The binder covers the exposed edge of a β-strand on its target, a CinA C-terminal domain-containing protein from Pseudomonadota, along with a neighbouring helix and loops. Its first strand pairs with that edge through backbone hydrogen bonds, while side chains from its first helix and a loop rest on either side. Every structure and binding effect described here is predicted by computation, not measured.

Target sequence: MNKCCQLLAKKKLKVTFIESASAGYLAYHFSLNKNSGDILNGSLVCYDANLKVSILKISKKFLEKYSPESAEVTEQLVLKAKQIIDSDIFVGCTGLLKRGGSETKEKPVGTFFYCISYQNKLHHYRCVFNGTKKKKLEQLSRAISQSIIEVVKQK

Starting binder sequence: MWKEIYDASSREELEKNMELLEDKIKGAEIISEENYEDIDGIEVSQLTFRRIDEKGRLIPVFVNALDPDEELLEALKELKELVEANQ

Here is the predicted structure of the unmutated complex.
Amino acid sequence: MNKCCQLLAKKKLKVTFIESASAGYLAYHFSLNKNSGDILNGSLVCYDANLKVSILKISKKFLEKYSPESAEVTEQLVLKAKQIIDSDIFVGCTGLLKRGGSETKEKPVGTFFYCISYQNKLHHYRCVFNGTKKKKLEQLSRAISQSIIEVVKQK
Amino acid sequence: MWKEIYDASSREELEKNMELLEDKIKGAEIISEENYEDIDGIEVSQLTFRRIDEKGRLIPVFVNALDPDEELLEALKELKELVEANQ
Repeated sequence: MNKCCQLLAKKKLKVTFIESASAGYLAYHFSLNKNSGDILNGSLVCYDANLKVSILKISKKFLEKYSPESAEVTEQLVLKAKQIIDSDIFVGCTGLLKRGGSETKEKPVGTFFYCISYQNKLHHYRCVFNGTKKKKLEQLSRAISQSIIEVVKQK
Repeated sequence: MWKEIYDASSREELEKNMELLEDKIKGAEIISEENYEDIDGIEVSQLTFRRIDEKGRLIPVFVNALDPDEELLEALKELKELVEANQ
């Protein structure tokens, strides 16, 4: 976390999150860093599908076609947010924090998708984390932080 | 632009991840094995391999054993052997 926020502050880059199952945890975790005022633009918590439609204008047909927890919906969170928010980096995230969603044998509870936009390039990630709900969110935040570092350092 | 990440903190968790990977490792190639301390001070033993998806894309897969004990390290070694047997 600290290395990611220090790098963003050094490069004067702002990050915006679009969260679903993480319910604001990603923005909260970044907000605890002393550099947060320089680097955290904000977060949209589109937890329920209706907010993805009403706020981000993702079509109902698209959400019916793809799983709510999917790479496709995750990418749409980023793309639609870019149309209404000014930010250097966007991070969209969906996933299965607990039972009762779209889990399958191949997509178990603990599966997360995130998408990072930087300089109009998209980077896609699929992760499987284990443990308690809190441990899964900690692993997710750590993975996202490391991925931001890698994306920002690419030439 | 795709990257897959599998974390485990116990042998049981890694074995569950191996079940998810079983059908994805045909033709996969070991890229690296690394031991490092992550940004939060967690010890990580990492196996990285490259798999081929349904569209022919080369996808790097990172399998992480977090703060591993001997049982978890042995399970990671078993996964490496499984990938090698399917190259």

Each candidate is built on the working design, the best so far, and compared with it.

## Candidate 1: E54S

Binder Glu54 lies in a loop with no lasting target contact, so what does E54S do? It is predicted to be neutral and is not kept. Ser54 also stays clear of the target, and although binder Asp40 and Ile42 lose their packing on target Arg142, this seems to cost little.

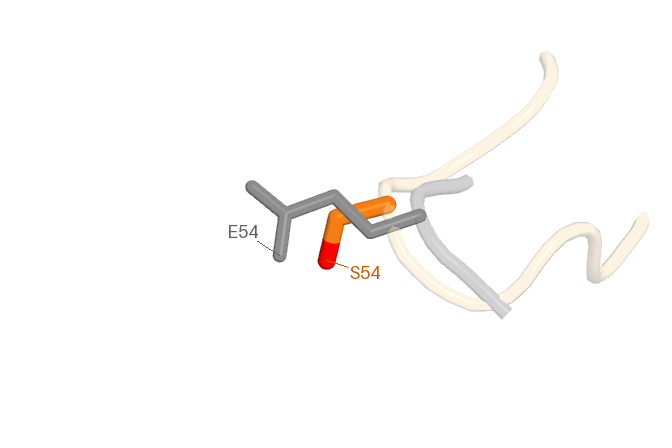
E54S, with the old side chain gray and the new one orange; target residues, blue in the close-ups, are too distant to appear here. The close-ups each come from a single predicted structure, whose polar contacts are dashed; only those that persist from model to model count as bonds in the text.

## Candidate 2: Y6Q and I39W

The binder's strand residue Tyr6 packs on target Val128, and its loop residue Ile39 on target Lys3 and Ser145. How do Y6Q and I39W fare together? Computed binding goes down, and no reliable bound structure emerges. Glutamine may cover the valine poorly, or tryptophan may crowd the helix, but the two effects cannot be separated.

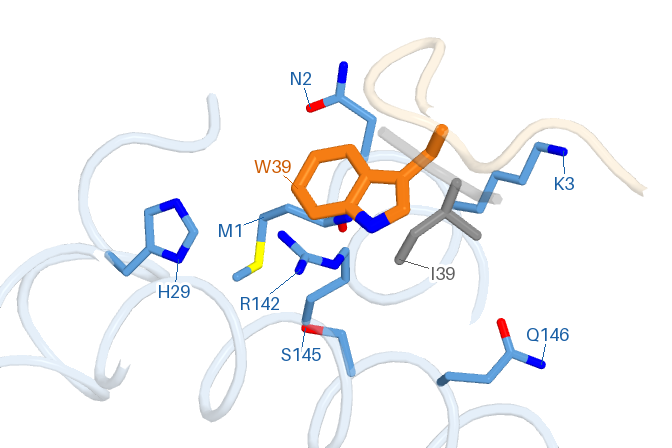
I39W overlaid on the earlier pose, near target Lys3, Arg142 and Ser145.

## Candidate 3: D40E

Binder Asp40, in a loop, packs on target Arg142 and forms a salt bridge with it. What happens when D40E lengthens the acid? Computed binding holds level, so the working design stays. Glu40 still packs on Arg142 and hydrogen-bonds to the backbone of target Met1. The salt bridge passes to binder Asp7, and binder Ile42 loses touch with the arginine. These exchanges may simply cancel.

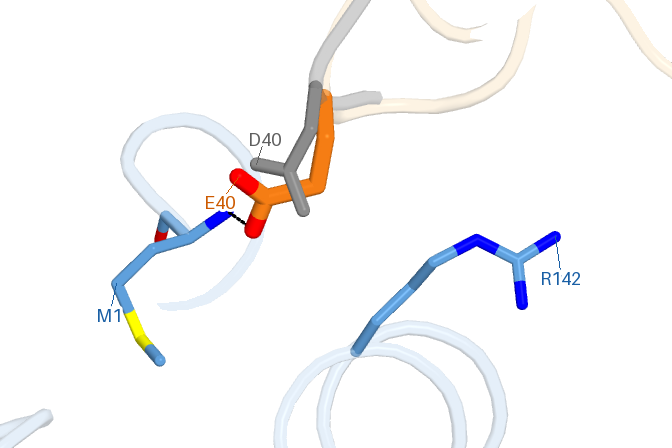
D40E beside target Met1 and Arg142.

## Candidate 4: E4A

Glu4, on the binder's pairing strand, only grazes target Arg126. What does E4A change? It is predicted to impair binding, and the binder's placement becomes uncertain. So light a contact hardly explains this, though the acid may help by offsetting the arginine's positive charge.

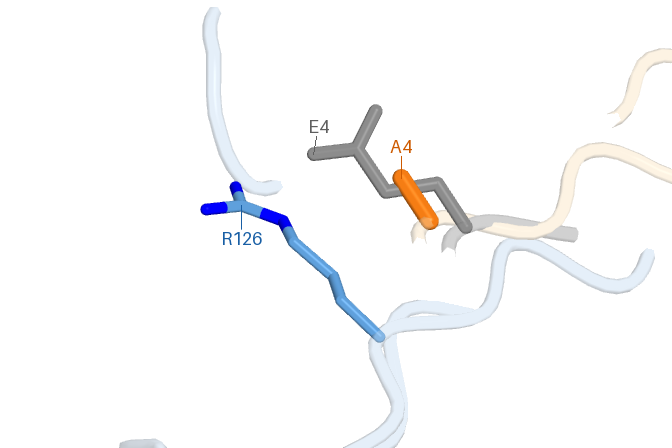
E4A next to target Arg126.

## Candidate 5: E13Q

Glu13, on the binder's first helix, rests against target Asn130. Does removing its charge with E13Q matter? The candidate scores level with the working design and is set aside. Gln13 keeps the contact, while binder Asp40 loses its salt bridge to target Arg142. A neutral polar group of similar shape apparently serves just as well here.

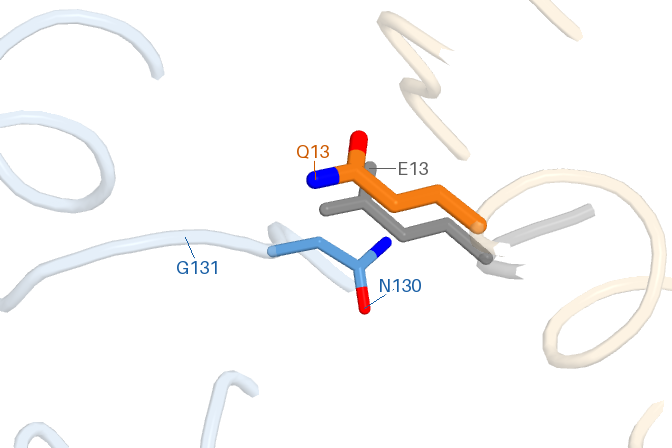
E13Q near target Asn130 and Gly131.

## Candidate 6: I5A

Binder Ile5 makes backbone hydrogen bonds with target Arg126 and Val128 and packs on Cys127. What follows from I5A? Computed binding drops sharply, leaving no dependable pose. Alanine retains the backbone groups, so the likely losses are hydrophobic packing and the strand preference of a β-branched side chain.

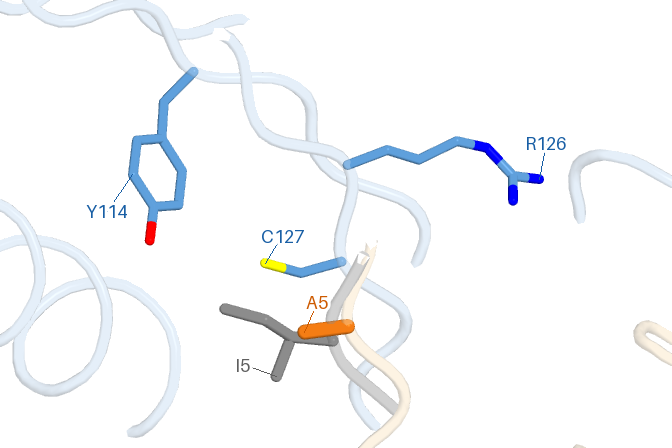
I5A among target Tyr114, Arg126 and Cys127.

## Candidate 7: W2M

Near the start of the binder's strand, Trp2 packs on target Ala71 and His124. How does W2M compare? It is predicted to improve binding and enters the working design. Met2 lies along target His124, Tyr125 and Arg126, suggesting that a flexible chain follows the strand edge better than a rigid ring. Elsewhere, binder Asn17 gains a hydrogen bond to target Asn130, and binder Lys3 loses a salt bridge to target Glu150.

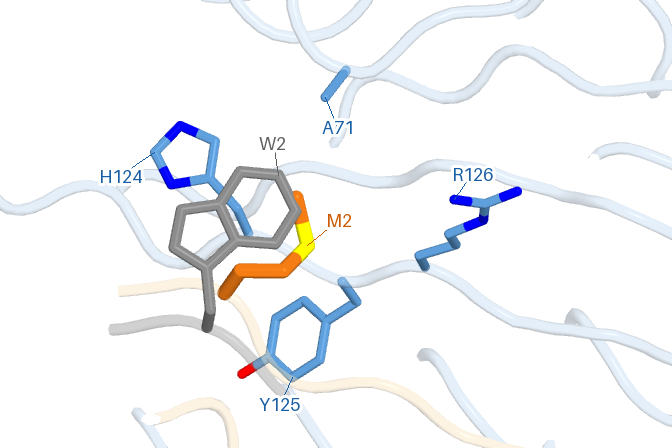
W2M with target Ala71, His124, Tyr125 and Arg126.

## Candidate 8: L20Y

From the binder's first helix, Leu20 packs on target Pro108 and Val128. What is the effect of the larger ring in L20Y? This candidate scores below the working design. Tyr20 touches the same pair, and binder Tyr6 even adds a hydrogen bond to target Arg126. The contacts do not explain the decline, though this small nonpolar patch may suit leucine's shape better.

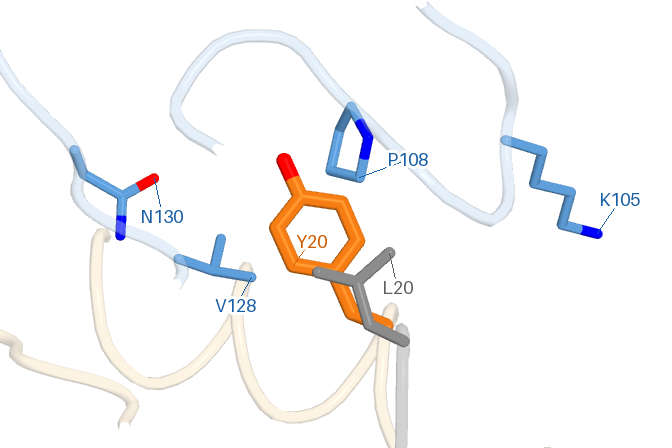
L20Y near target Lys105, Pro108, Val128 and Asn130.

## Candidate 9: E4R

What if E4R reverses the charge of binder Glu4, which brushes target Arg126? The substitution is predicted to be strongly deleterious, and the complex cannot be modelled with confidence. Repulsion between the two arginines would fit both this result and the milder loss with alanine.

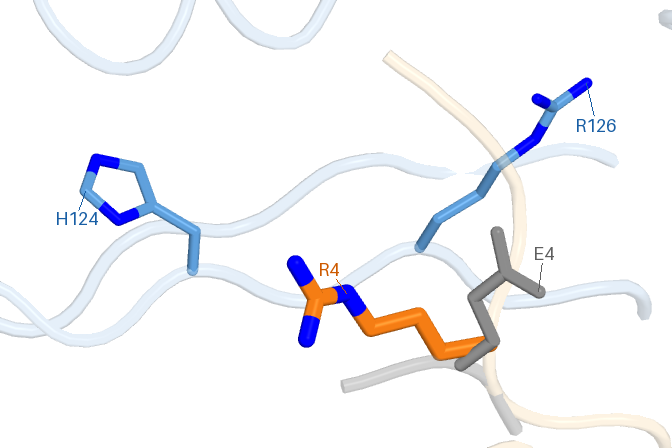
E4R overlaid on the earlier pose, beside target His124 and Arg126.

## Candidate 10: E4T and D40Q

Binder Glu4 skims target Arg126, while binder Asp40 now packs on target Arg142 and hydrogen-bonds to the backbone of target Met1. What comes of E4T with D40Q? Computed binding goes far down, with no trustworthy pose. Each substitution removes an acid near an arginine, which may be the cause, but neither can be blamed alone.

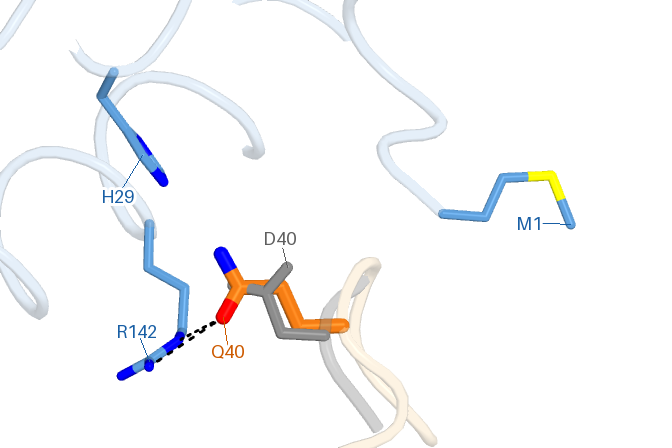
D40Q near target Met1, His29 and Arg142.

## Candidate 11: L20A

How does the binder respond when L20A shortens the leucine that covers target Pro108 and Val128? The candidate scores far below the working design. Ala20 makes no persistent target contact. Binder Glu22 and Asp23 form salt bridges with target Lys105, but Asp23 also approaches the like-charged target Glu106. The new ion pairs apparently cannot replace the hydrophobic packing.

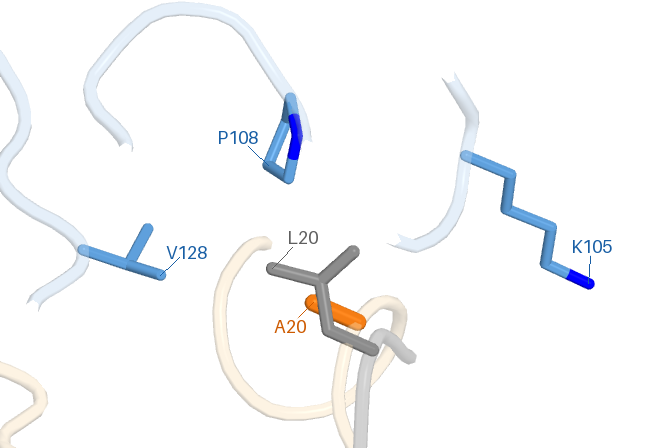
L20A facing target Lys105, Pro108 and Val128.

## Candidate 12: E13I

Binder Glu13 lies against target Asn130, so what does the nonpolar E13I do there? It is predicted to impair binding. Ile13 keeps that contact, but binder Asp7 loses its backbone hydrogen bonds to target Val128 and Asn130. Binder Leu66 gains packing on target Arg142 as Asp40 loses it. A branched hydrophobic group beside this polar loop may disturb the end of the strand pairing.

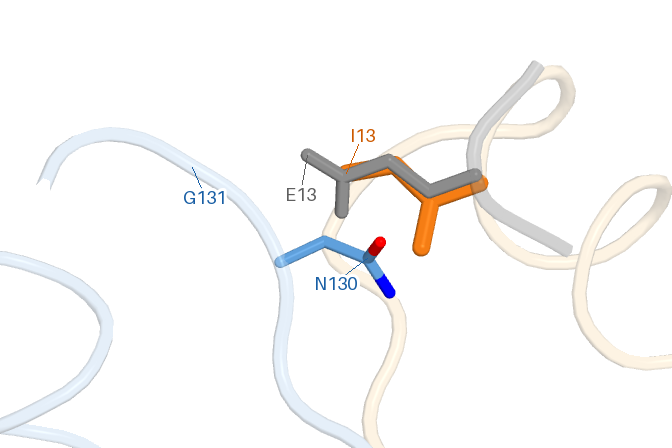
E13I beside target Asn130 and Gly131.

## Candidate 13: E4I and L20D

Binder Glu4 lightly touches target Arg126, and binder Leu20 sits on target Pro108 and Val128. Where do E4I and L20D lead? Computed binding falls steeply, and no clear docking position is found. Losing the acid near Arg126 and putting a charge on a nonpolar patch could both contribute, in unknown shares.

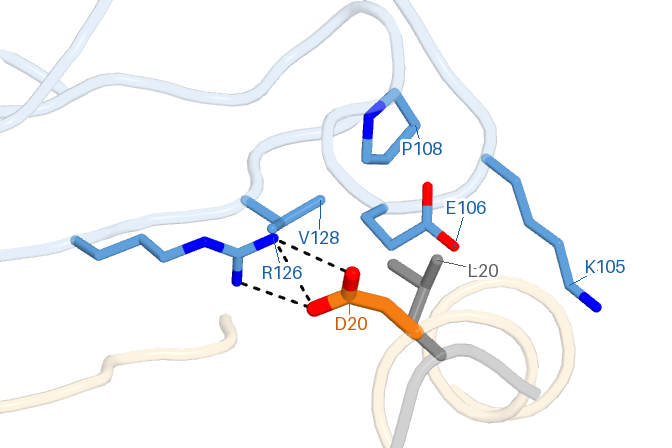
L20D among target Lys105, Glu106, Pro108, Arg126 and Val128.

## Candidate 14: E13R

What does E13R do in place of the binder glutamate that meets target Asn130? The prediction is strongly deleterious, with the bound arrangement left unresolved. Since glutamine is tolerated, loss of the acid is an unlikely cause; arginine's length or positive charge is more plausible.

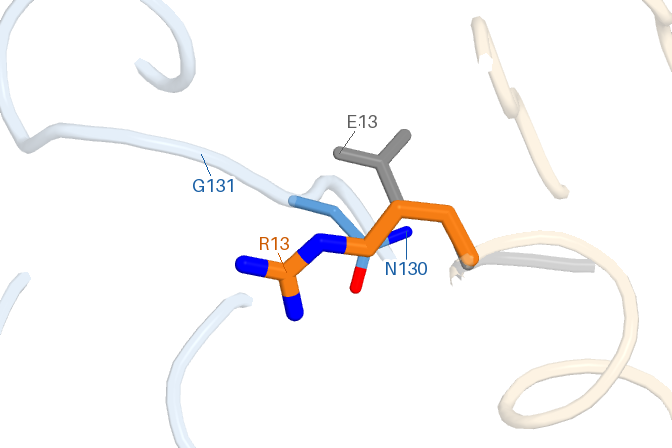
E13R near target Asn130 and Gly131.

## Candidate 15: D7N

On the binder's strand, Asp7 makes backbone hydrogen bonds with target Val128 and Asn130 and packs on Phe129. How does D7N fare? Computed binding goes up, and the substitution is carried forward. Asn7 preserves all these contacts and adds a hydrogen bond to target Gln139. The likely advantage is that an amide can both donate and accept hydrogen bonds, and is easier to bury than a charge.

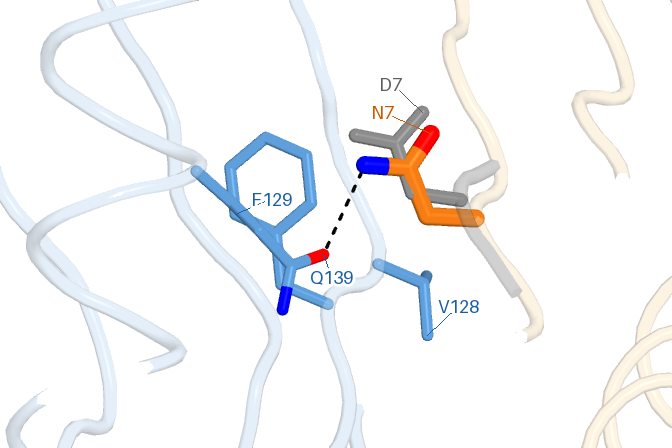
D7N with target Val128, Phe129 and Gln139.

## Candidate 16: L14M and D67E

Neither Leu14 in the binder's first helix nor Asp67 in one of its loops holds a contact with the target. What do L14M and D67E do together? The pair is predicted to be beneficial, and both join the working design. Neither new residue engages the target, so contacts offer no explanation, and neither substitution can be credited individually.

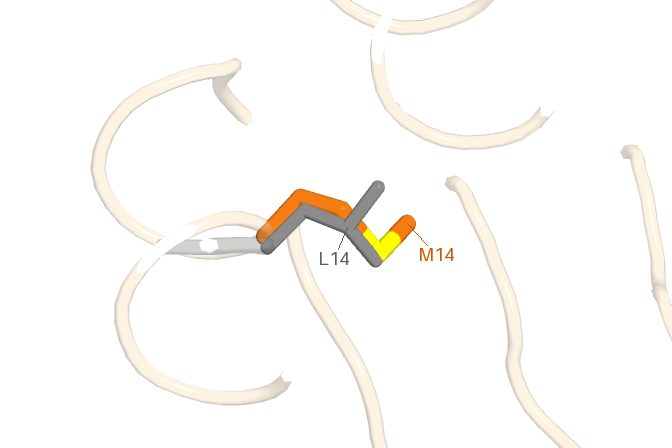
L14M, with no target residue near enough to be drawn.

## Candidate 17: M2W

Binder Met2 packs along target His124, Tyr125 and Arg126. What happens when M2W restores the original residue in this altered background? The candidate scores below the working design, so methionine stays. Trp2 returns to target Ala71 and His124, supporting the inference that packing along the strand is more useful.

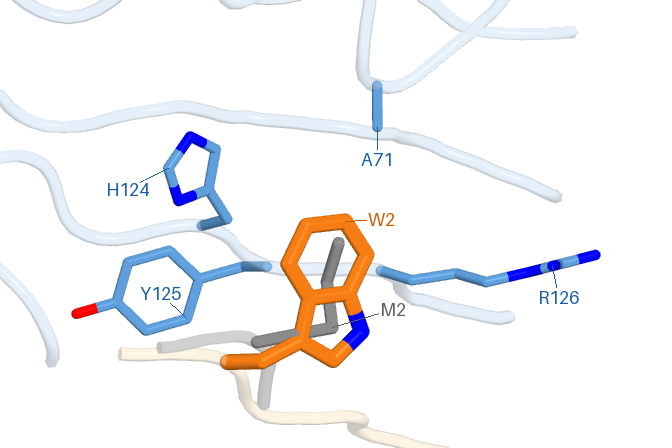
M2W with target Ala71, His124, Tyr125 and Arg126.

## What the predictions favor

The best design overall carries W2M, D7N, L14M and D67E. It scores far above the starting binder, and its interface is modelled with confidence.

Final binder sequence: MMKEIYNASSREEMEKNMELLEDKIKGAEIISEENYEDIDGIEVSQLTFRRIDEKGRLIPVFVNALEPDEELLEALKELKELVEANQ

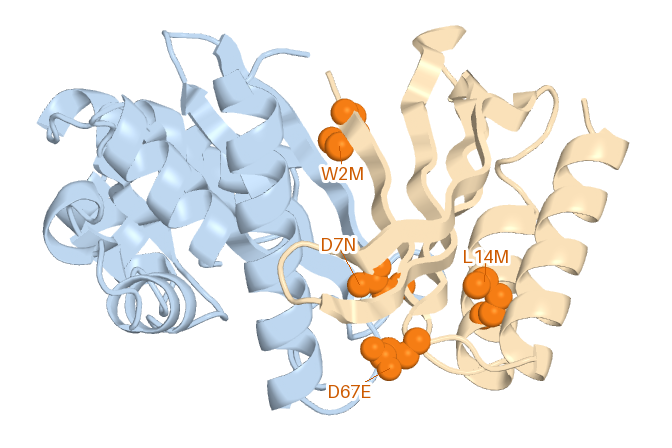
The final complex, with the target pale blue, the binder pale orange and the changed side chains as orange spheres.

The predictions favor a binder strand paired with the target from His124 to Asn130, with binder positions 1, 3, 5 and 7 supplying backbone hydrogen bonds. Along this strand they prefer flexible methionine at 2, glutamate at 4 near target Arg126, isoleucine at 5 against target Cys127, and asparagine at 7 reaching target Gln139.

On the binder's helix, they favor leucine at 20 over target Pro108 and Val128, and glutamate or glutamine at 13 beside target Asn130. Either acid serves at binder position 40, next to target Arg142. Binder Tyr6 and Ile39 are reasonable to keep, though they are only tested together.

The changes to avoid, according to the predictions, are shrinking binder Ile5 or Leu20, placing a bulky ring at 2 or 20, removing the acid at 4, and putting isoleucine or arginine at 13.